# Tuning a minibinder against a bacterial winged helix-turn-helix regulator

The target is a bacterial transcriptional regulator of the winged helix-turn-helix family, a fold commonly used to recognize DNA. The sequence shown may be one domain of the protein.

Target sequence: MSTIPPPRTHIGQLLTQLTRLFQTELFEKLVAAGLQDARVPHTHVTAYIKAEGSRLTELAAQARMTPPAMSELVDDLQRLGIVERRPDPSDGRAKLICLTDAGWQAMRIARSAIAEIEAEYARLVGTERFEQAAQTLELLLHEVDAREDRARSFR

The starting design is a helical minibinder of 94 residues.

Starting sequence: SKFSKLLEFIIKVQPDISKKNIELLADFFKKVDENFPSVTPSEFFKAFDSGDQEKINKYLSLVPDEDDRQKVKGYIQMFGFLQPADEKLFKALD

Predicted starting complex, target first:
């Protein structure tokens, strides 16, 4: 029977609700694993920081934040020992925001917690269904990012 | 090189790596292959994925410049963060 598919919640509501639930569980697991000071706003740094380090203005632009607001988050993470400022070897007047060894350890703890959450999602909806959904989201993210980059390049 | 798949995966999930830094990674992996011929790519990656600083520092000693070491270390550890570290990945690396 070739019928209209059943109605569903639109993508904006799905993303908002799932992000909140995911972040709630993730940060509970991070605190339980000893990262007592981990807070959701810190993801504005950790989600965009490059492996070789990032300039503050670059992080601010990627996170869609002002440089002063990003500086406050970076200062907080620096106080917690998660990031540090190092001289940029390509320009000694500039600084790179870099993860410390403690920052990388926090990232490994976070990945373990994320893996637990994903395993539970897979148990709830079935492994194949979960993996297909994750792959589709990854493809969508890649395509939307590529489109935005091209639009900005033509300005 | 036995590390070509690992290099490919690192680049794929980190598309902003400059050409210069891709060359740095490739040169590093060539040196690992030459200096540690019995180490498989999955064994190599597991050291970084688990945070085994003794092994990590042993491999990174092949990179003389400290700033270059931090870049190489970062690229491998970020790949580990972005990818599920499971038996499927380890098998694909080898």
């Amino acid at each position: 029977m070739s019928t209209i598919p059943p109605p569903r919640t639109h993508i904006g509501q799905l993303l908002t609700q799932l992000t909140r639930l995911f972040q709630t569980e993730l940060f509970e697991k991070l605190v339980a694993a000893g990262l007592q000071d981990a807070r959701v706003p810190h993801t504005h740094v950790t989600a965009y920081i490059k492996a070789e380090g990032s300039r503050l203005t670059e992080l601010a632009a990627q996170a869609r934040m002002t440089p002063p607001a990003m500086s406050e988050l970076v200062d907080d993470l620096q106080r917690l020992g998660i990031v540090e400022r190092r001289p940029d070897p390509s320009d000694g007047r500039a600084k790179l925001i870099c993860l410390t060894d403690a920052g990388w350890q926090a990232m490994r703890i976070a990945r373990s917690a994320i893996a637990e959450i994903e395993a539970e999602y897979a148990r709830l909806v079935g492994t194949e269904r979960f993996e297909q959904a994750a792959q589709t989201l990854e493809l969508l993210l890649h395509e939307v990012d590529a489109r935005e980059d091209r639009a900005r390049s033509f300005r | 090189s036995k590390f070509s798949k690992l290099l490919e995966f690192i680049i794929k999930v980190q598309p902003d790596i400059s050409k210069k830094n891709i060359e740095l990674l490739a040169d590093f992996f060539k040196k690992v292959d030459e200096n540690f011929p019995s180490v498989t790519p999955s064994e190599f990656f597991k050291a970084f994925d688990s945070g085994d600083q003794e092994k990590i520092n042993k491999y990174l000693s092949l990179v003389p410049d400290e700033d270059d070491r931090q870049k190489v270390k970062g690229y491998i550890q970020m790949f580990g963060f972005l990818q599920p570290a499971d038996e499927k990945l380890f098998k694909a690396l080898d």

The site on the target spans loop residues I49 to E52 and P89, strand residues R86, C98 and L99, and helical residues D101, W104, M107, R108 and R111. The binder meets it mainly through its fifth helix.

Every structure and binding outcome here is computed, and nothing has been measured. Each mutant carries one replacement and is compared with the parent sequence, meaning the best design up to that point.

## M78R

Binder M78, in helix 5, rests against target A51 and W104. Replacing it with arginine is predicted to be strongly deleterious. The mutant has no reliably modelled binding pose, so its contacts cannot be read. A long, charged side chain probably suits this nonpolar patch much less well than methionine does. M78 stays.

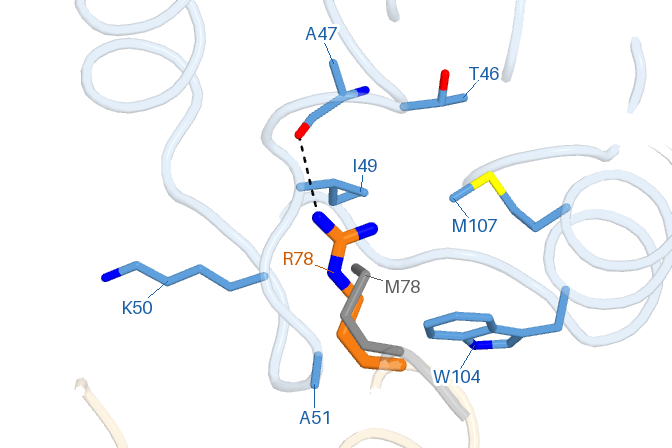
The M78R replacement near target A51, W104 and M107, with the old side chain in gray, the new one in orange and target residues in blue. Dashes in these pictures mark polar contacts in a single prediction; some don't hold up in repeat predictions, and the text doesn't count them.

## K71E

K71, also in binder helix 5, only grazes target E52. Reversing its charge is predicted to be neutral. The glutamate lies against E52, while binder Y75 loses its contact with that residue. Tolerance of either charge suggests that electrostatics matter little here, and the parent sequence is unchanged.

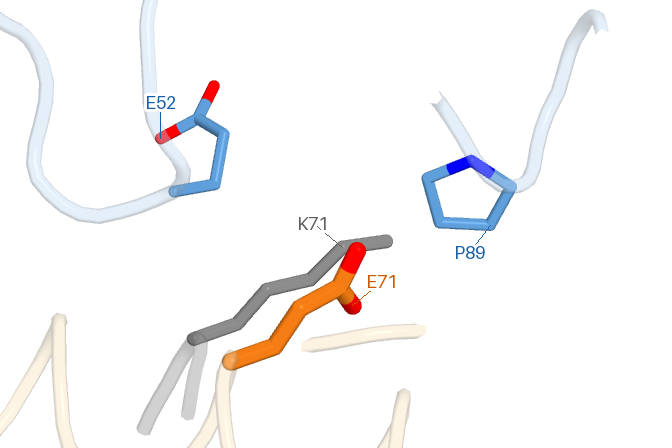
The K71E replacement with target E52 and P89.

## Q70H

Binder Q70 lies against target R86 and hydrogen-bonds to it from helix 5. Histidine in its place is expected to help. The ring contacts target E52, R86 and C98 and forms a hydrogen bond to the E52 backbone, while binder D67 gains a salt bridge with R86. A flat ring with polar nitrogens seems well suited to linking the target's loop and strands. This mutant becomes the parent sequence.

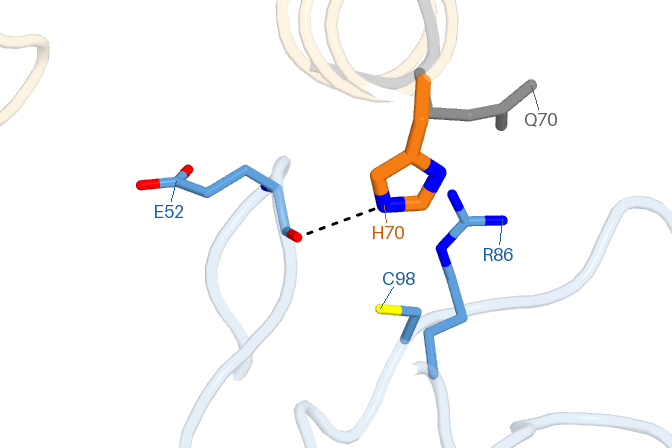
The Q70H replacement with target E52, R86 and C98.

## D49Q

From helix 3, binder D49 forms a salt bridge with target R111. The change to glutamine is expected to hurt. The new side chain merely brushes target R108, and the bridge is gone. An uncharged amide cannot balance arginine's positive charge, which probably explains the loss. D49 is retained.

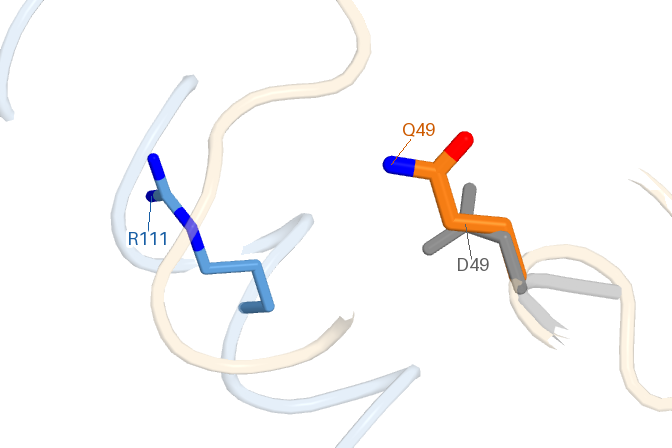
The D49Q replacement with target R111.

## D67H

Binder D67, in helix 5, pairs with target R86 and touches P89. The histidine mutant is predicted to be neutral. It keeps the P89 contact and gives up the salt bridge, while binder K71 settles against target E52. Either the bridge is worth little or the new contact offsets it. The parent sequence keeps D67.

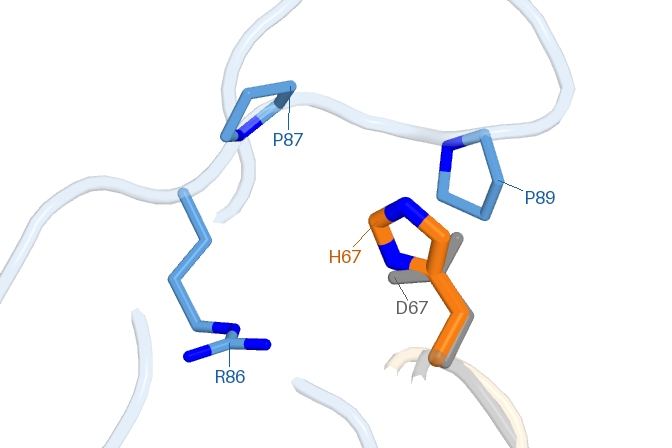
The D67H replacement with target R86, P87 and P89.

## H70E

Binder H70 bonds to the backbone of target E52 and nestles against E52, R86 and C98. Glutamate here is predicted to be highly deleterious. It forms a salt bridge with R86, but binder D67 loses its own, and the contacts with E52 and C98 disappear. Charge pairing apparently cannot make up for the ring's fit and backbone hydrogen bond, so H70 stays.

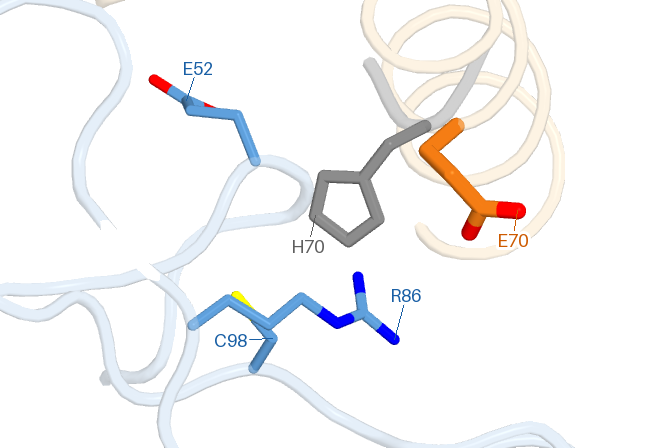
The H70E replacement with target E52, R86 and C98.

## E66Y

Binder E66, in helix 5, makes only glancing contact with target R86. Tyrosine at this position is predicted to be deleterious. It lies against R86 and hydrogen-bonds to it, while binder H70 loses its packing against target E52. The contacts do not clearly explain the result, though removing a negative charge near the arginine may cost more than the new bond returns. The replacement is dropped.

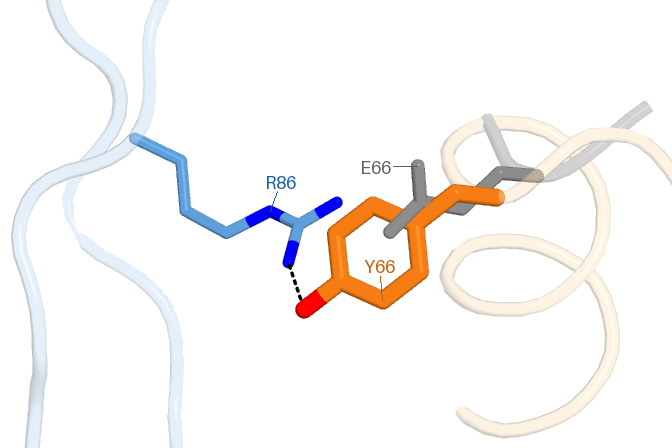
The E66Y replacement with target R86.

## Q53N

In helix 4, binder Q53 just reaches target D101. Shortening it to asparagine is expected to make no real difference. The contact remains marginal, as might be anticipated when one amide replaces another at the rim of an interface. Q53 remains.

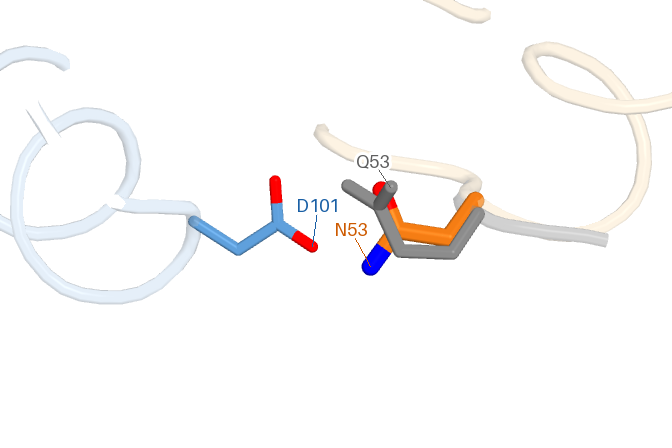
The Q53N replacement with target D101.

## Q77L

Binder Q77, in helix 5, sits against target W104 and hydrogen-bonds to R108. A leucine replacement is predicted to be neutral. It keeps the tryptophan contact but cannot make the hydrogen bond. That bond may contribute little, or a more hydrophobic contact may compensate for it. The parent sequence keeps Q77.

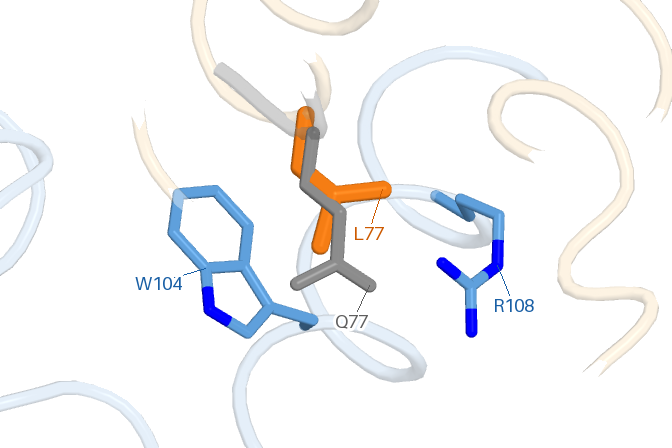
The Q77L replacement with target W104 and R108.

## H70K

This mutant puts lysine in place of binder H70, whose ring touches target E52, R86 and C98. The replacement is expected to hurt badly. Lysine contacts only R86, bringing like charges together, and the salt bridge from binder D67 is lost. Repulsion probably contributes, but glutamate also fares poorly here, so the shared cause is more likely the loss of histidine's shape and backbone hydrogen bond. H70 is kept.

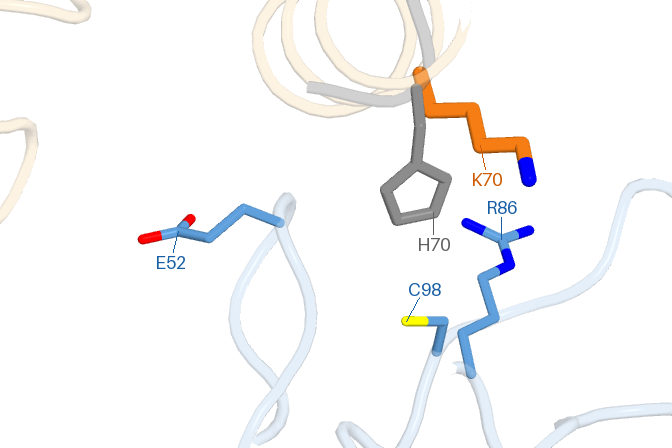
The H70K replacement with target E52, R86 and C98.

## Y75F

Binder Y75, in helix 5, covers target A51 and E52. Removing its hydroxyl to give phenylalanine is predicted to be neutral. The ring holds both contacts, although binder H70 no longer packs against E52. The ring thus appears to matter more than the hydroxyl in this parent sequence, which retains Y75.

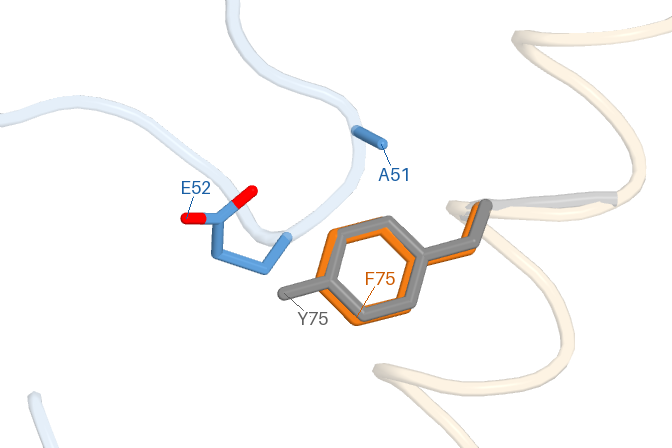
The Y75F replacement with target A51 and E52.

## Q77H

Binder Q77 still contacts target W104 and hydrogen-bonds to R108. Histidine is predicted to be beneficial here. It lies against W104 without the R108 bond, and binder H70 loses its packing against target E52. Leucine has the same partner and brings no gain, so the contacts alone do not explain the difference. One possibility is that a flat aromatic ring fits the tryptophan better. The parent sequence now carries Q70H and Q77H.

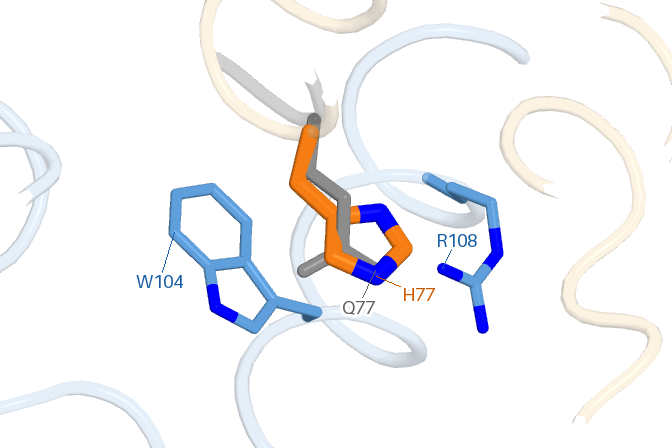
The Q77H replacement with target W104 and R108.

## D67G

Glycine removes the side chain of binder D67, which bridges to target R86 and touches P89. The effect is predicted to be neutral. Both interactions vanish, leaving only a faint contact with R86. Together with D67H, this suggests that the salt bridge is dispensable, and that its loss is not the main problem in H70E or H70K. D67 stays.

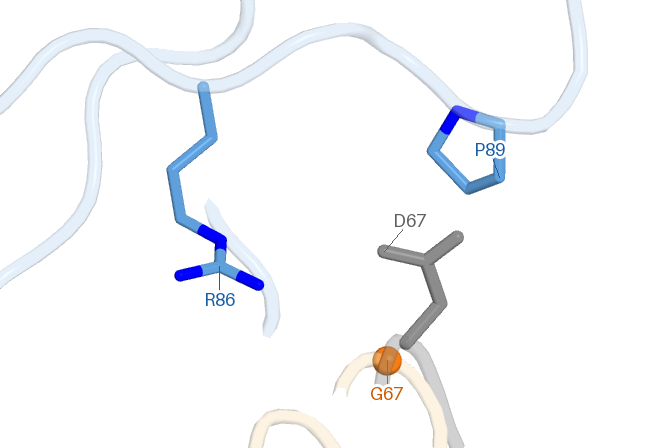
The D67G replacement with target R86 and P89.

## G74A

Binder G74, in helix 5, lies just within reach of target A51 and W104. Alanine is expected to neither help nor hurt. Its methyl group meets A51, so there seems to be room for a small side chain but little reward for adding one. The replacement is not carried forward.

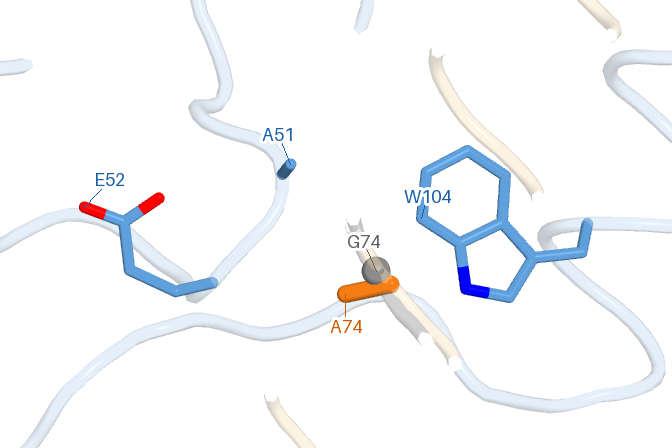
The G74A replacement with target A51, E52 and W104.

## M78P

Proline now replaces binder M78, the methionine lying against target A51 and W104. This mutant is predicted to be severely deleterious. As with arginine, no trustworthy pose emerges. Proline lacks methionine's reach and has no backbone NH for helical hydrogen bonding, so it may both remove the contact and distort helix 5. The parent sequence keeps M78.

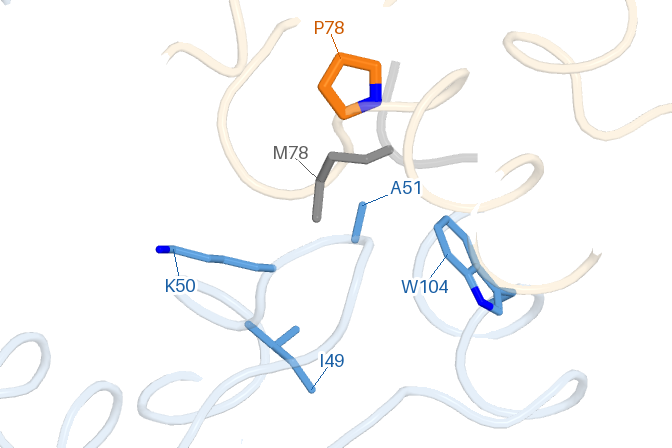
The M78P replacement with target I49, K50, A51 and W104.

## F81Q

Binder F81, in helix 5, leans on target M107 and R111. Exchanging it for glutamine is expected to help. The new side chain touches the same residues, so no new partner accounts for the gain. A flexible, polar amide may suit the surroundings of the charged R111 better than a bulky hydrophobic ring. F81Q joins Q70H and Q77H in the parent sequence.

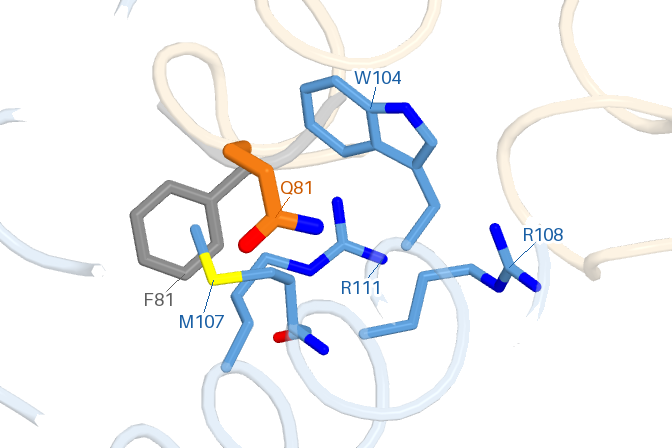
The F81Q replacement with target W104, M107, R108 and R111.

## Q53R

In the current parent sequence, binder Q53 touches target D101 and hydrogen-bonds to it. Arginine is predicted to be neutral. It stays against D101 but loses the hydrogen bond and forms no salt bridge, a reminder that neighboring opposite charges need not pair. With asparagine also tolerated, this position looks permissive. Q53 is retained.

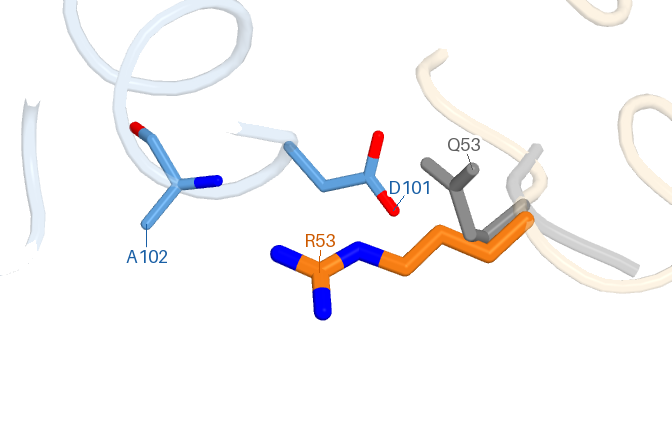
The Q53R replacement with target D101 and A102.

## M78E

Binder M78 now contacts target K50 as well as A51 and W104. Glutamate in its place is expected to hurt. Of those partners it keeps only A51. Binder Q81 gains a hydrogen bond to the backbone of target M107, but binder H70 loses its bond to the E52 backbone. Since either charge and proline are all unfavorable at position 78, methionine's long nonpolar side chain is probably what this patch needs. M78 stays.

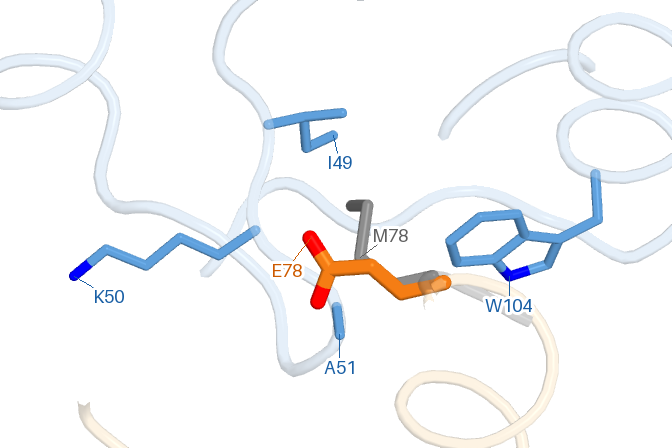
The M78E replacement with target I49, K50, A51 and W104.

## The resulting design

The best design combines Q70H, Q77H and F81Q, all in helix 5. It is predicted to bind far better than the starting design, and its interface is modelled with confidence.

Final sequence: SKFSKLLEFIIKVQPDISKKNIELLADFFKKVDENFPSVTPSEFFKAFDSGDQEKINKYLSLVPDEDDRHKVKGYIHMFGQLQPADEKLFKALD

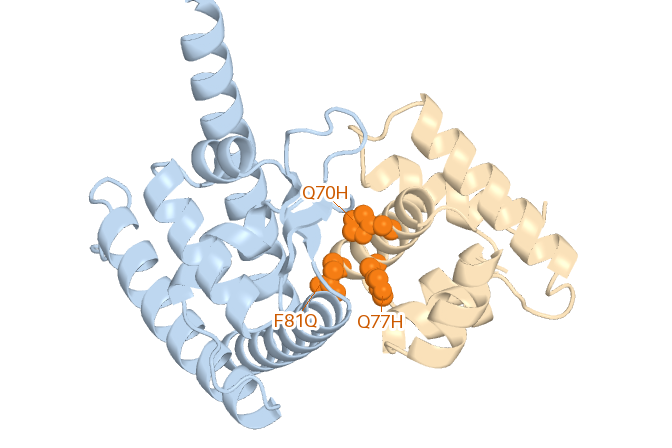
The final complex, with the target in pale blue, the binder in pale orange and the side chains that differ from the start as orange spheres.

## What this target wants from a binder

The predictions favor a helix anchored at binder positions 70 and 78. At 70 they favor histidine, which fits against target R86 and C98 and hydrogen-bonds to the E52 backbone. At 78 they favor methionine, lying across target K50, A51 and W104. Histidine at 77 against target W104 and glutamine at 81 against target M107 and R111 each improve the predicted binding, for less certain reasons.

Around this core, the predictions favor keeping the acidic binder residues D49, opposite target R111, and E66, which forms a salt bridge with target R86 in the final model. Either tyrosine or phenylalanine serves at binder position 75. Binder K73 pairs with target D101, and the backbone of binder G80 bonds to target R111, but neither position is tested. Binder positions 53, 67, 71 and 74 tolerate the replacements tried.

The changes to avoid, according to the predictions, are lysine or glutamate at 70, a charge or proline at 78, glutamine at 49 and tyrosine at 66. A new salt bridge or hydrogen bond does not by itself improve a modelled design on this surface, especially when it displaces a side chain that already fits.